# A minibinder against the sheet of a carbonic anhydrase

The binder covers a patch of β-sheet on a carbonic anhydrase from a mine drainage metagenome. This surface offers a strand edge for backbone pairing and a largely hydrophobic sheet face, bordered by a helix and both ends of the target chain. All structures and binding outcomes here are computed, and none has been measured.

Target sequence: MIRNIANLIPPYAPDPAHHGTSAALEFAVRVLSVRHIAVLGHSGCGGVAALMNGAPPVAPDFVASWVKIAESAKHHARATHPDDPEAATRFCEFENVRVSLRNLATFPWIAKKAGHTVRGFHFDIGSGTLYQVLPDGPRLIGDEPIAE

Starting binder, 63 residues: SRSHPNLIIAFPDFLRENRDLARRVTRRIVKFFLEVDGEVDEDEEVEVEIVEVPDGLVTVSYR

Modelled complex:
């Protein structure tokens, strides 16, 4: 099982470098013909914590470069909550979803005119609350918590 | 053949560690898409199957 660190989608960059996430997206969309794309962030994400606190110094080659995909989210979160690290981290959890939605829009075979629907979500594990991530703020989905 | 991916969920790393929770969250997301598209009503149930989890992506089949 392979997981994406910090749950990030990179921008469209069709070059000869190896792009595992972008290749998986292309296969799902163009080969498997999926029409609906959900970006799902969650509370307590270790990847968001790594973004906010810096990549481990022992992993400079790929981890540090990977989390830079959402550097703008980190700066926005800190600017919004300069004196509250926990609030900044939570803000960044939502903002990372917005970064991924923005980057998905750069893929020409996913773009809005290609007939695909792309939506962002955030799941708060502690409260069991699912949100849709919208430009004007999160919107609660469903009328009851989702619990284990 | 029997079920085709109709949705991709990007990057829910908790799905690998919280299977029952992941299924419930996925079902609500799928139902939300289908409700917005007018394919199901608020009271209809949707059955989901999580098919694969490559590179932080999850493909989902639903009925």
């Amino acid at each position: 099982m392979i997981r994406n660190i910090a749950n990030l989608i990179p921008p469209y960059a069709p070059d000869p470098a190896h792009h595992g996430t972008s290749a998986a997206l292309e296969f799902a969309v163009r080969v498997l013909s999926v029409r609906h794309i959900a970006v799902l962030g969650h509370s307590g994400c270790g990847g968001v914590a790594a973004l906010m606190n810096g990549a481990p110094p022992v992993a400079p080659d790929f981890v540090a470069s990977w989390v830079k995909i959402a550097e703008s989210a980190k700066h926005h979160a800190r600017a919004t909550h300069p004196d509250d690290p926990e609030a900044a981290t939570r803000f960044c959890e939502f903002e990372n979803v917005r970064v991924s939605l923005r980057n998905l829009a750069t893929f020409p075979w996913i773009a809005k005119k290609a007939g695909h629907t792309v939506r962002g979500f955030h799941f708060d594990i502690g409260s069991g609350t699912l949100y849709q991530v919208l430009p004007d703020g999160p919107r609660l989905i469903g009328d009851e918590p989702i619990a284990e | 053949s029997r079920s085709h991916p109709n949705l991709i969920i990007a990057f829910p790393d908790f799905l690998r560690e919280n299977r029952d929770l992941a299924r419930r969250v996925t079902r609500r997301i799928v139902k939300f898409f289908l409700e917005v598209d007018g394919e199901v009503d608020e009271d209809e149930e949707v059955e989901v199957e999580i098919v694969e989890v490559p590179d932080g992506l999850v493909t989902v089949s639903y009925r």

The binder's first strand pairs with the target strand running from His36 to Leu40, while its second helix lies across target Phe121 and Phe123. Each trial is compared with the parent sequence, meaning the best design so far, and substitutions carry forward only when the variant ranks better.

## The sheet face

Trial 1 combines E17D, N18E, L21I and Y62E. Binder Leu21, in the second helix, rests against target Phe123 and the tail from Ile146 to Glu148; the other three positions make little or no contact. Predicted binding is reduced. Ile21 keeps target Phe123 and Glu148 but loses Ile146 and Ala147, so a β-branched side chain may fit less well here, though its effect is not isolated.

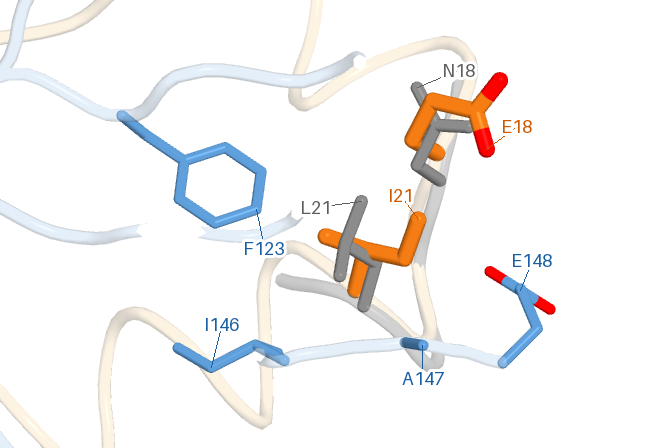
L21I and N18E near target Phe123, Ile146 and Glu148, with old side chains in gray, new ones in orange and target residues in blue. These views use one predicted model apiece and draw its polar contacts as dashes; only those that persist from model to model count as bonds in the text.

Trial 2 makes D13P, R16W, F32S and Y62E. In the binder's first helix, Asp13 forms a salt bridge with target Arg3, and Arg16 touches target Met1. Phe32, in the second helix, lies among target Arg119, Phe121, Gln132 and Ile141. The variant ranks worse. Ser32 makes only a backbone hydrogen bond to target Arg119, and Pro13 cannot form the salt bridge. Either loss could contribute.

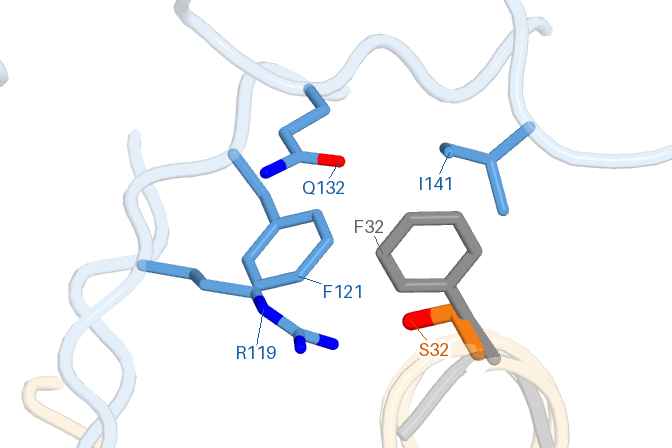
F32S beside target Arg119, Phe121, Gln132 and Ile141.

Trial 3 pairs R16L with F33W. Binder Phe33, on the second helix, contacts target His36, Ala38, Arg119 and Phe121. Predicted binding is essentially unchanged. Trp33 keeps those partners and also reaches target Ile37, Thr117 and Val118, while Leu16 still touches target Met1. The site appears to have room for a larger ring without rewarding it.

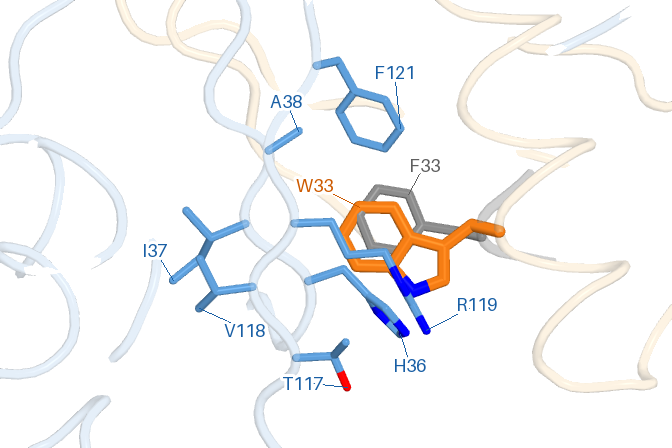
F33W among target His36, Ala38, Thr117, Arg119 and Phe121.

## The strand edge and nearby loops

In trial 4, the substitutions are I8K and R28E. Ile8, in the binder's first strand, sits against target Val34 and Ile37. Arg28, in its second helix, lies along target Leu130, Ile141, Gly142 and Ile146 and hydrogen-bonds to the backbone of Ile141 and Glu144. The pair is predicted to destabilize the complex. Lys8 preserves strand pairing but trades its hydrophobic partners for target Ala28. Glu28 retains only target Ile146, probably because it is shorter than arginine and cannot donate the same hydrogen bonds.

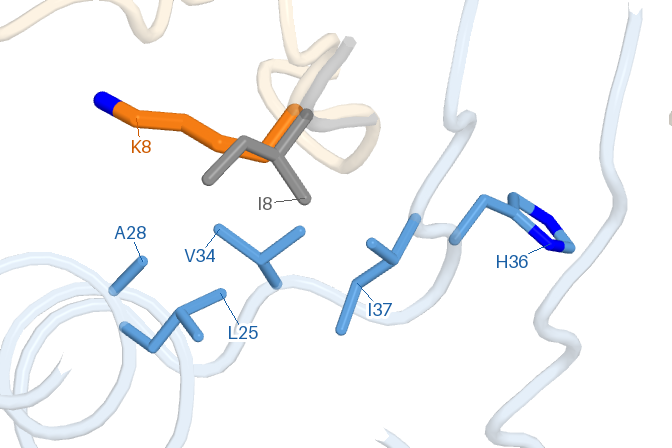
I8K near target Ala28, Val34, His36 and Ile37.

Trial 5 introduces L7A and F11M. Binder Leu7, on the first strand, touches target His36, and Phe11, in the following loop, touches target Asn4. The design ranks about the same. Ala7 still reaches target His36, whereas Met11 only grazes Asn7 and Leu40, suggesting that neither original side chain contributes much.

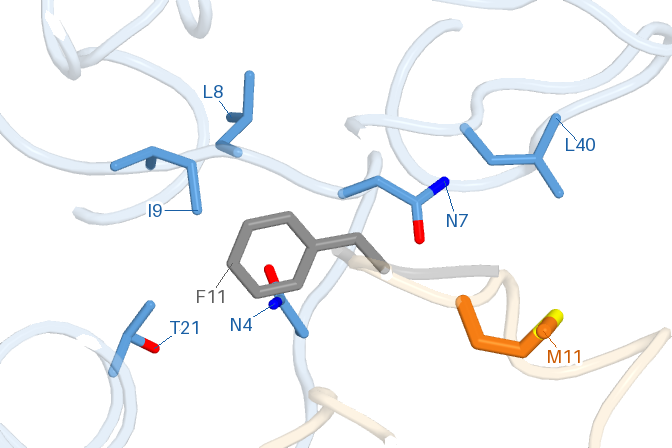
F11M near target Asn4, Asn7 and Leu40.

Trial 6 brings together F14V, V36A, D55K and G56A. Phe14, in the binder's first helix, contacts target His42, Phe123 and Ile125, while second-helix Val36 and loop residues Asp55 and Gly56 only brush the target. Predicted binding is reduced. Val14 reaches target His42 alone, and binder Val51 and Val53 form new backbone bonds to target Met1. Losing the ring is a plausible cause among several.

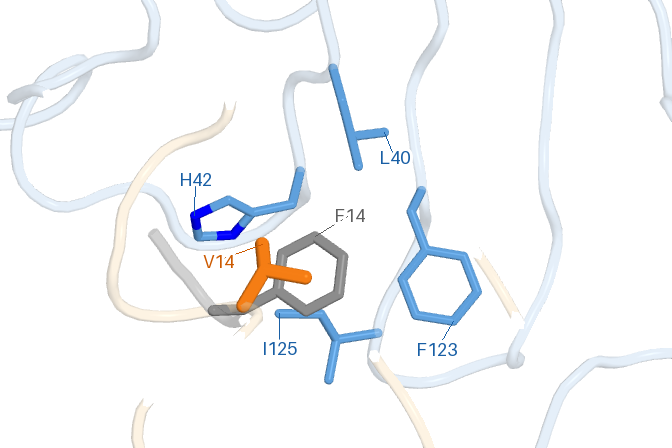
F14V beside target His42, Phe123 and Ile125.

## Where sheet face and strand edge meet

Trial 7 applies R28E, I29E, F32Y and D55E. Binder Ile29 lies on target Leu40 and Phe121, on the same side of the helix as Arg28 and Phe32. This variant ranks far worse. It cannot be placed reliably on the target, so its contacts are unknown. Adjacent carboxylates facing a hydrophobic surface would probably be costly to bury.

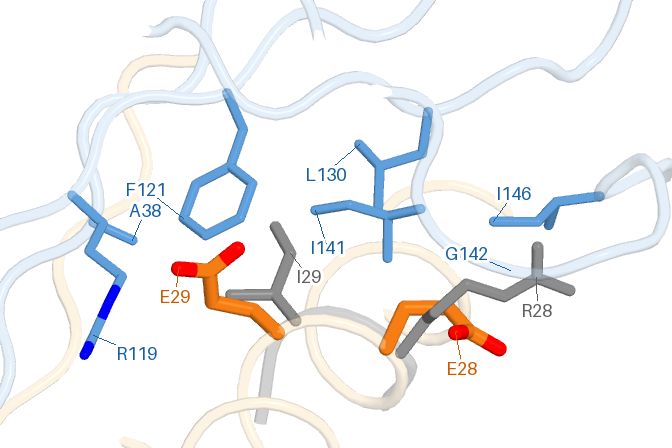
R28E and I29E near target Phe121, Leu130 and Ile141, with the variant laid onto the parent's pose.

Trial 8 consists of N6V, I8V, R16S and V25S. On the binder's first strand, Asn6 skims target Val34 to His36, and Ile8 pairs with His36 and Ala38. Second-helix Val25 contacts target Phe123 and Ile146. Predicted binding is greatly reduced. Val8 now pairs with target Ile2 instead, Ser16 loses target Met1, and Ser25 makes only glancing contact. The shifted pairing and the loss of hydrophobic packing at position 25 may both matter.

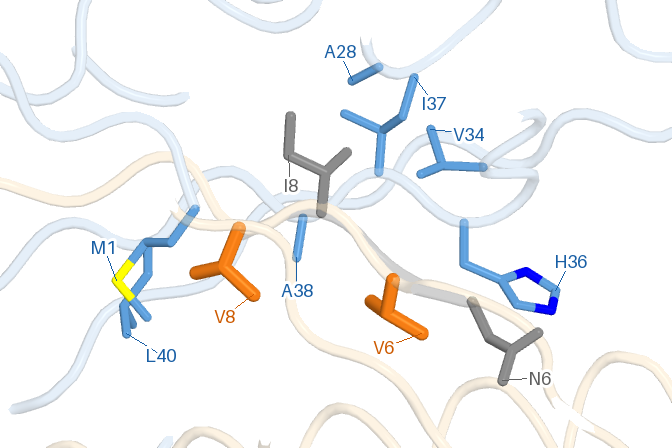
I8V and N6V with target Met1, Val34, His36 and Ala38.

Trial 9 makes A10Q, F14V, N18D and F33T. Ala10, in the binder's first strand, bonds to the backbone of target Ala38 and Leu40 and touches Val39, while binder Phe14 and Phe33 cover opposite ends of that target strand. The set is predicted to destabilize the complex severely. No dependable bound arrangement emerges. Glutamine may crowd the strand edge, but removing two aromatic rings could also account for the result.

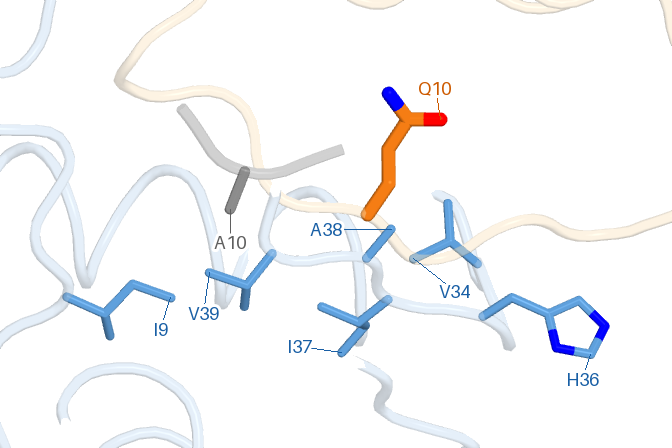
A10Q near target Ile9, Ala38 and Val39, with the variant laid onto the parent's pose.

Trial 10 combines A10Q, N18K, I29W and F33H. Binder Ala10 pairs with the strand edge, Ile29 and Phe33 share target Phe121, and loop residue Asn18 grazes target Glu148. The design ranks far worse. Gln10 pairs with target Ile2 in place of Ala38 and Leu40, and Trp29 exchanges target Leu40 for Ala38. Lys18 gains a salt bridge to target Glu148, and His33 hydrogen-bonds to target His36, Thr117 and Arg119. These polar contacts apparently cannot offset the disturbed pairing and packing.

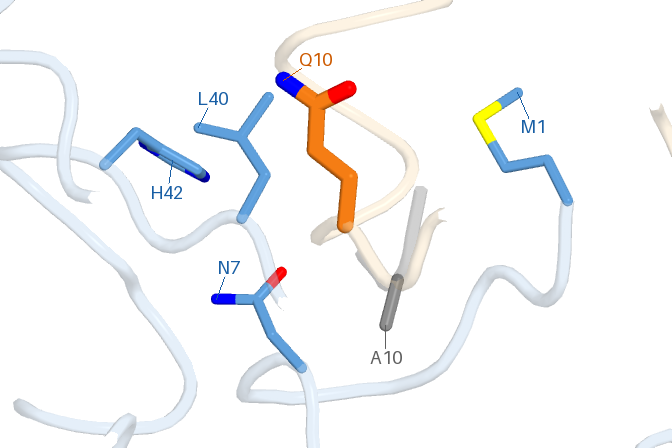
A10Q near target Met1, Asn7, Leu40 and His42, with the parent laid onto the new pose.

## The target's chain ends

The substitutions in trial 11 are I9W, L21N, R24M and Y62S. On the binder's second helix, Leu21 and Arg24 hold the target's C-terminal tail, with Arg24 bonding to the backbone of target Ala147. Binder strand residues Ile9 and Tyr62 make only light contact. Predicted binding is sharply reduced. Trp9 reaches target Met1, Met24 loses the hydrogen bond, and Asn21 replaces its packing with a bond to the backbone of target Glu148. As in trial 1, poorer coverage of the tail may contribute.

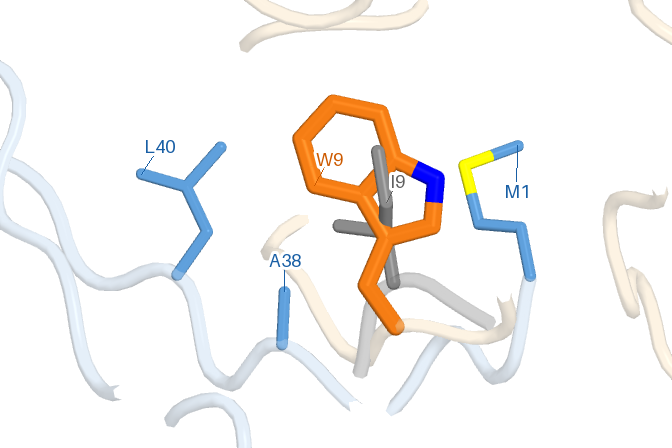
I9W near target Met1, Ala38 and Leu40.

Trial 12 introduces F11T, D13H, D55F and G56Y. All four positions face the target's N-terminal segment, where binder Phe11 touches Asn4 and binder Asp13 pairs with Arg3. The variant ranks worse. Thr11 hydrogen-bonds to target His42 and Phe55 meets target Ala24 and Phe27, but His13 has no stable partner and binder Leu57 loses target Ala24. The missing salt bridge, also absent in trial 2, is one possible reason.

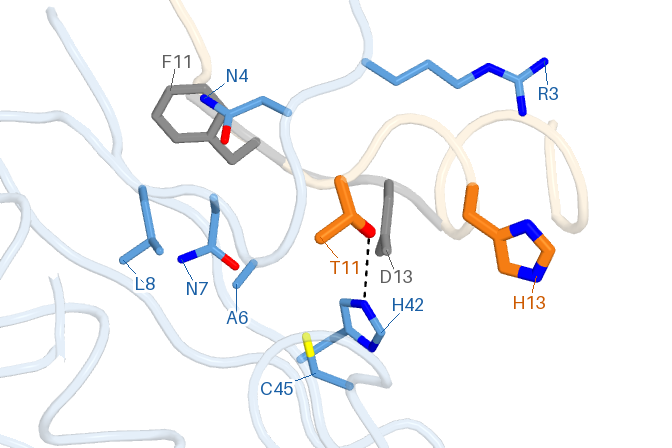
F11T and D13H near target Arg3, Asn4, Ala6 and His42.

## The flanking helix and polar rim

Trial 13 pairs I8V with V36E. Binder Ile8 rests on target Val34 and Ile37, and Val36, late in the second helix, just reaches target Arg119. Predicted binding is improved, and this variant becomes the parent sequence. Glu36 forms a salt bridge with target Arg119. Val8 keeps the earlier contacts and adds target Ala28, while binder Asn6 extends the strand pairing at target His36. The charge pair is an appealing explanation, but neither substitution is tested alone. Valine is evidently acceptable at position 8, so trial 8 probably reflects its accompanying substitutions.

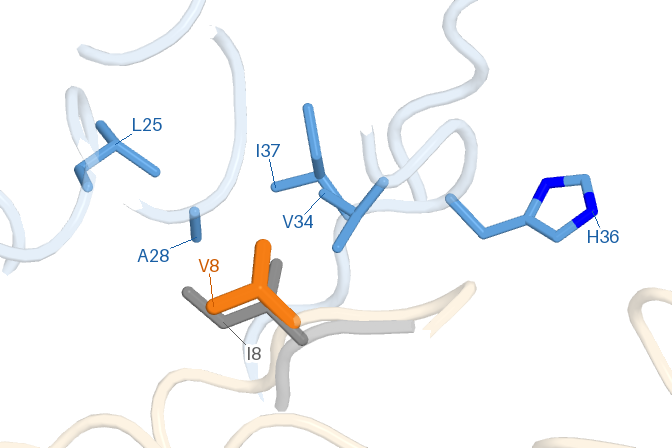
I8V among target Ala28, Val34, His36 and Ile37.

Trial 14 adds S1N, L7V, A22G and L57F. Leu57, on the binder's third strand, touches Ala24 and Leu25 of the target helix, and Leu7 contacts target His36 and Ile37. Binder Ser1 and Ala22 have no lasting contact. The combination is predicted to stabilize the complex, and all four substitutions enter the parent sequence. Phe57 extends its reach to target Thr21, while binder Leu15 and Val25 settle against target Leu40. Broader coverage of the helix may explain the gain, though the other substitutions could share in it.

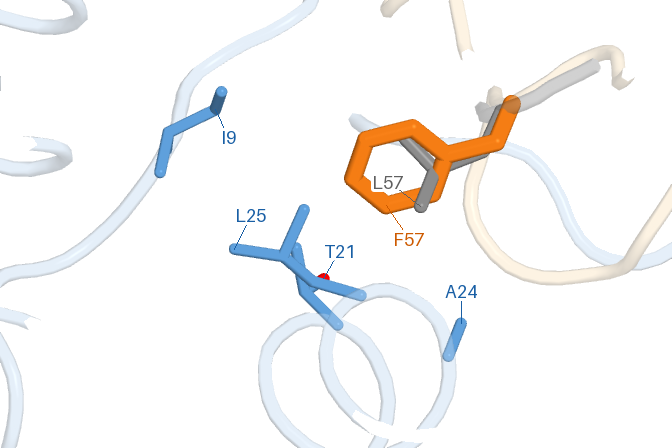
L57F beside target Thr21, Ala24 and Leu25.

Trial 15 makes N6L, F32Y, E52I and D55T. In the parent sequence, Asn6 pairs with target Arg35 and His36, Phe32 sits on the sheet face, and second-strand Glu52 touches target Met1. Asp55 now hydrogen-bonds to target Ile2 and Asn4. The design ranks far worse. Tyr32 keeps its packing and adds a hydrogen bond to target Gln132, but Leu6 and Thr55 lose their backbone bonds, and binder Val8 loses target Ala28 and Ile37. Loosening of the strand and loop seems the likelier cause.

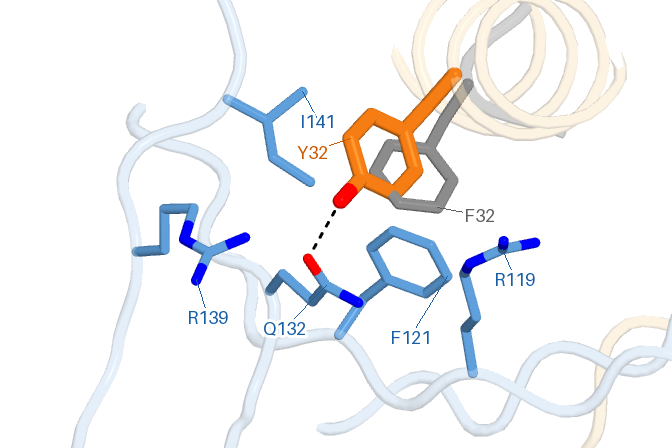
F32Y beside target Arg119, Phe121, Gln132 and Ile141.

Trial 16 combines N6E and R24K. Binder Asn6 pairs with the strand edge, and Arg24 lies against target Ile146 and Glu148. Predicted binding is about unchanged, so the parent sequence stays. Glu6 preserves the pairing and adds a salt bridge to target Arg35. Lys24 keeps target Ile146, loses Glu148 and bonds to the backbone of Ala147. The new charge pair may be too exposed to solvent to add much.

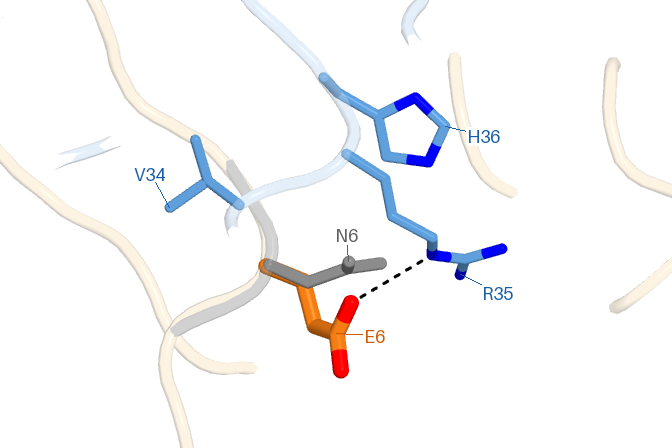
N6E near target Val34, Arg35 and His36.

## What this surface favors

The best design comes from trial 14 and carries S1N, L7V, I8V, A22G, V36E and L57F. In predicted binding, it ranks far better than the starting design.

Final sequence: NRSHPNVVIAFPDFLRENRDLGRRVTRRIVKFFLEEDGEVDEDEEVEVEIVEVPDGFVTVSYR

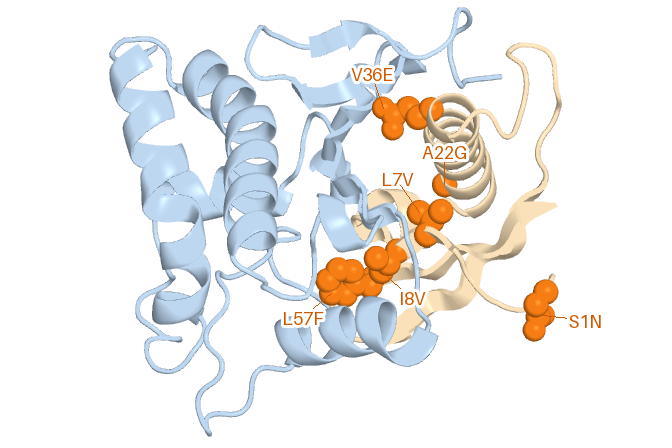
The whole final complex, with the target in pale blue, the binder in pale orange and side chains that differ from the start as orange spheres.

The predictions favor a binder strand that stays paired with target Arg35 to Leu40 through binder positions 6, 8 and 10, with valine or isoleucine at 8 and a small residue at 10. Over the sheet face, they favor aromatic side chains at binder positions 14, 32 and 33 and aliphatic ones at 21, 25 and 29, with Arg28 reaching the backbone of the target's tail. At the rim, the preferred design places Asp13 and Glu36 opposite target Arg3 and Arg119, Asp55 beside the target's N-terminus, and Phe57 on the target helix.

The predictions disfavor charged or small polar residues at the hydrophobic positions, glutamine at position 10, and combinations that disturb strand pairing, even when they add hydrogen bonds or salt bridges elsewhere. Because every trial changes several residues, these preferences for individual positions remain inferences.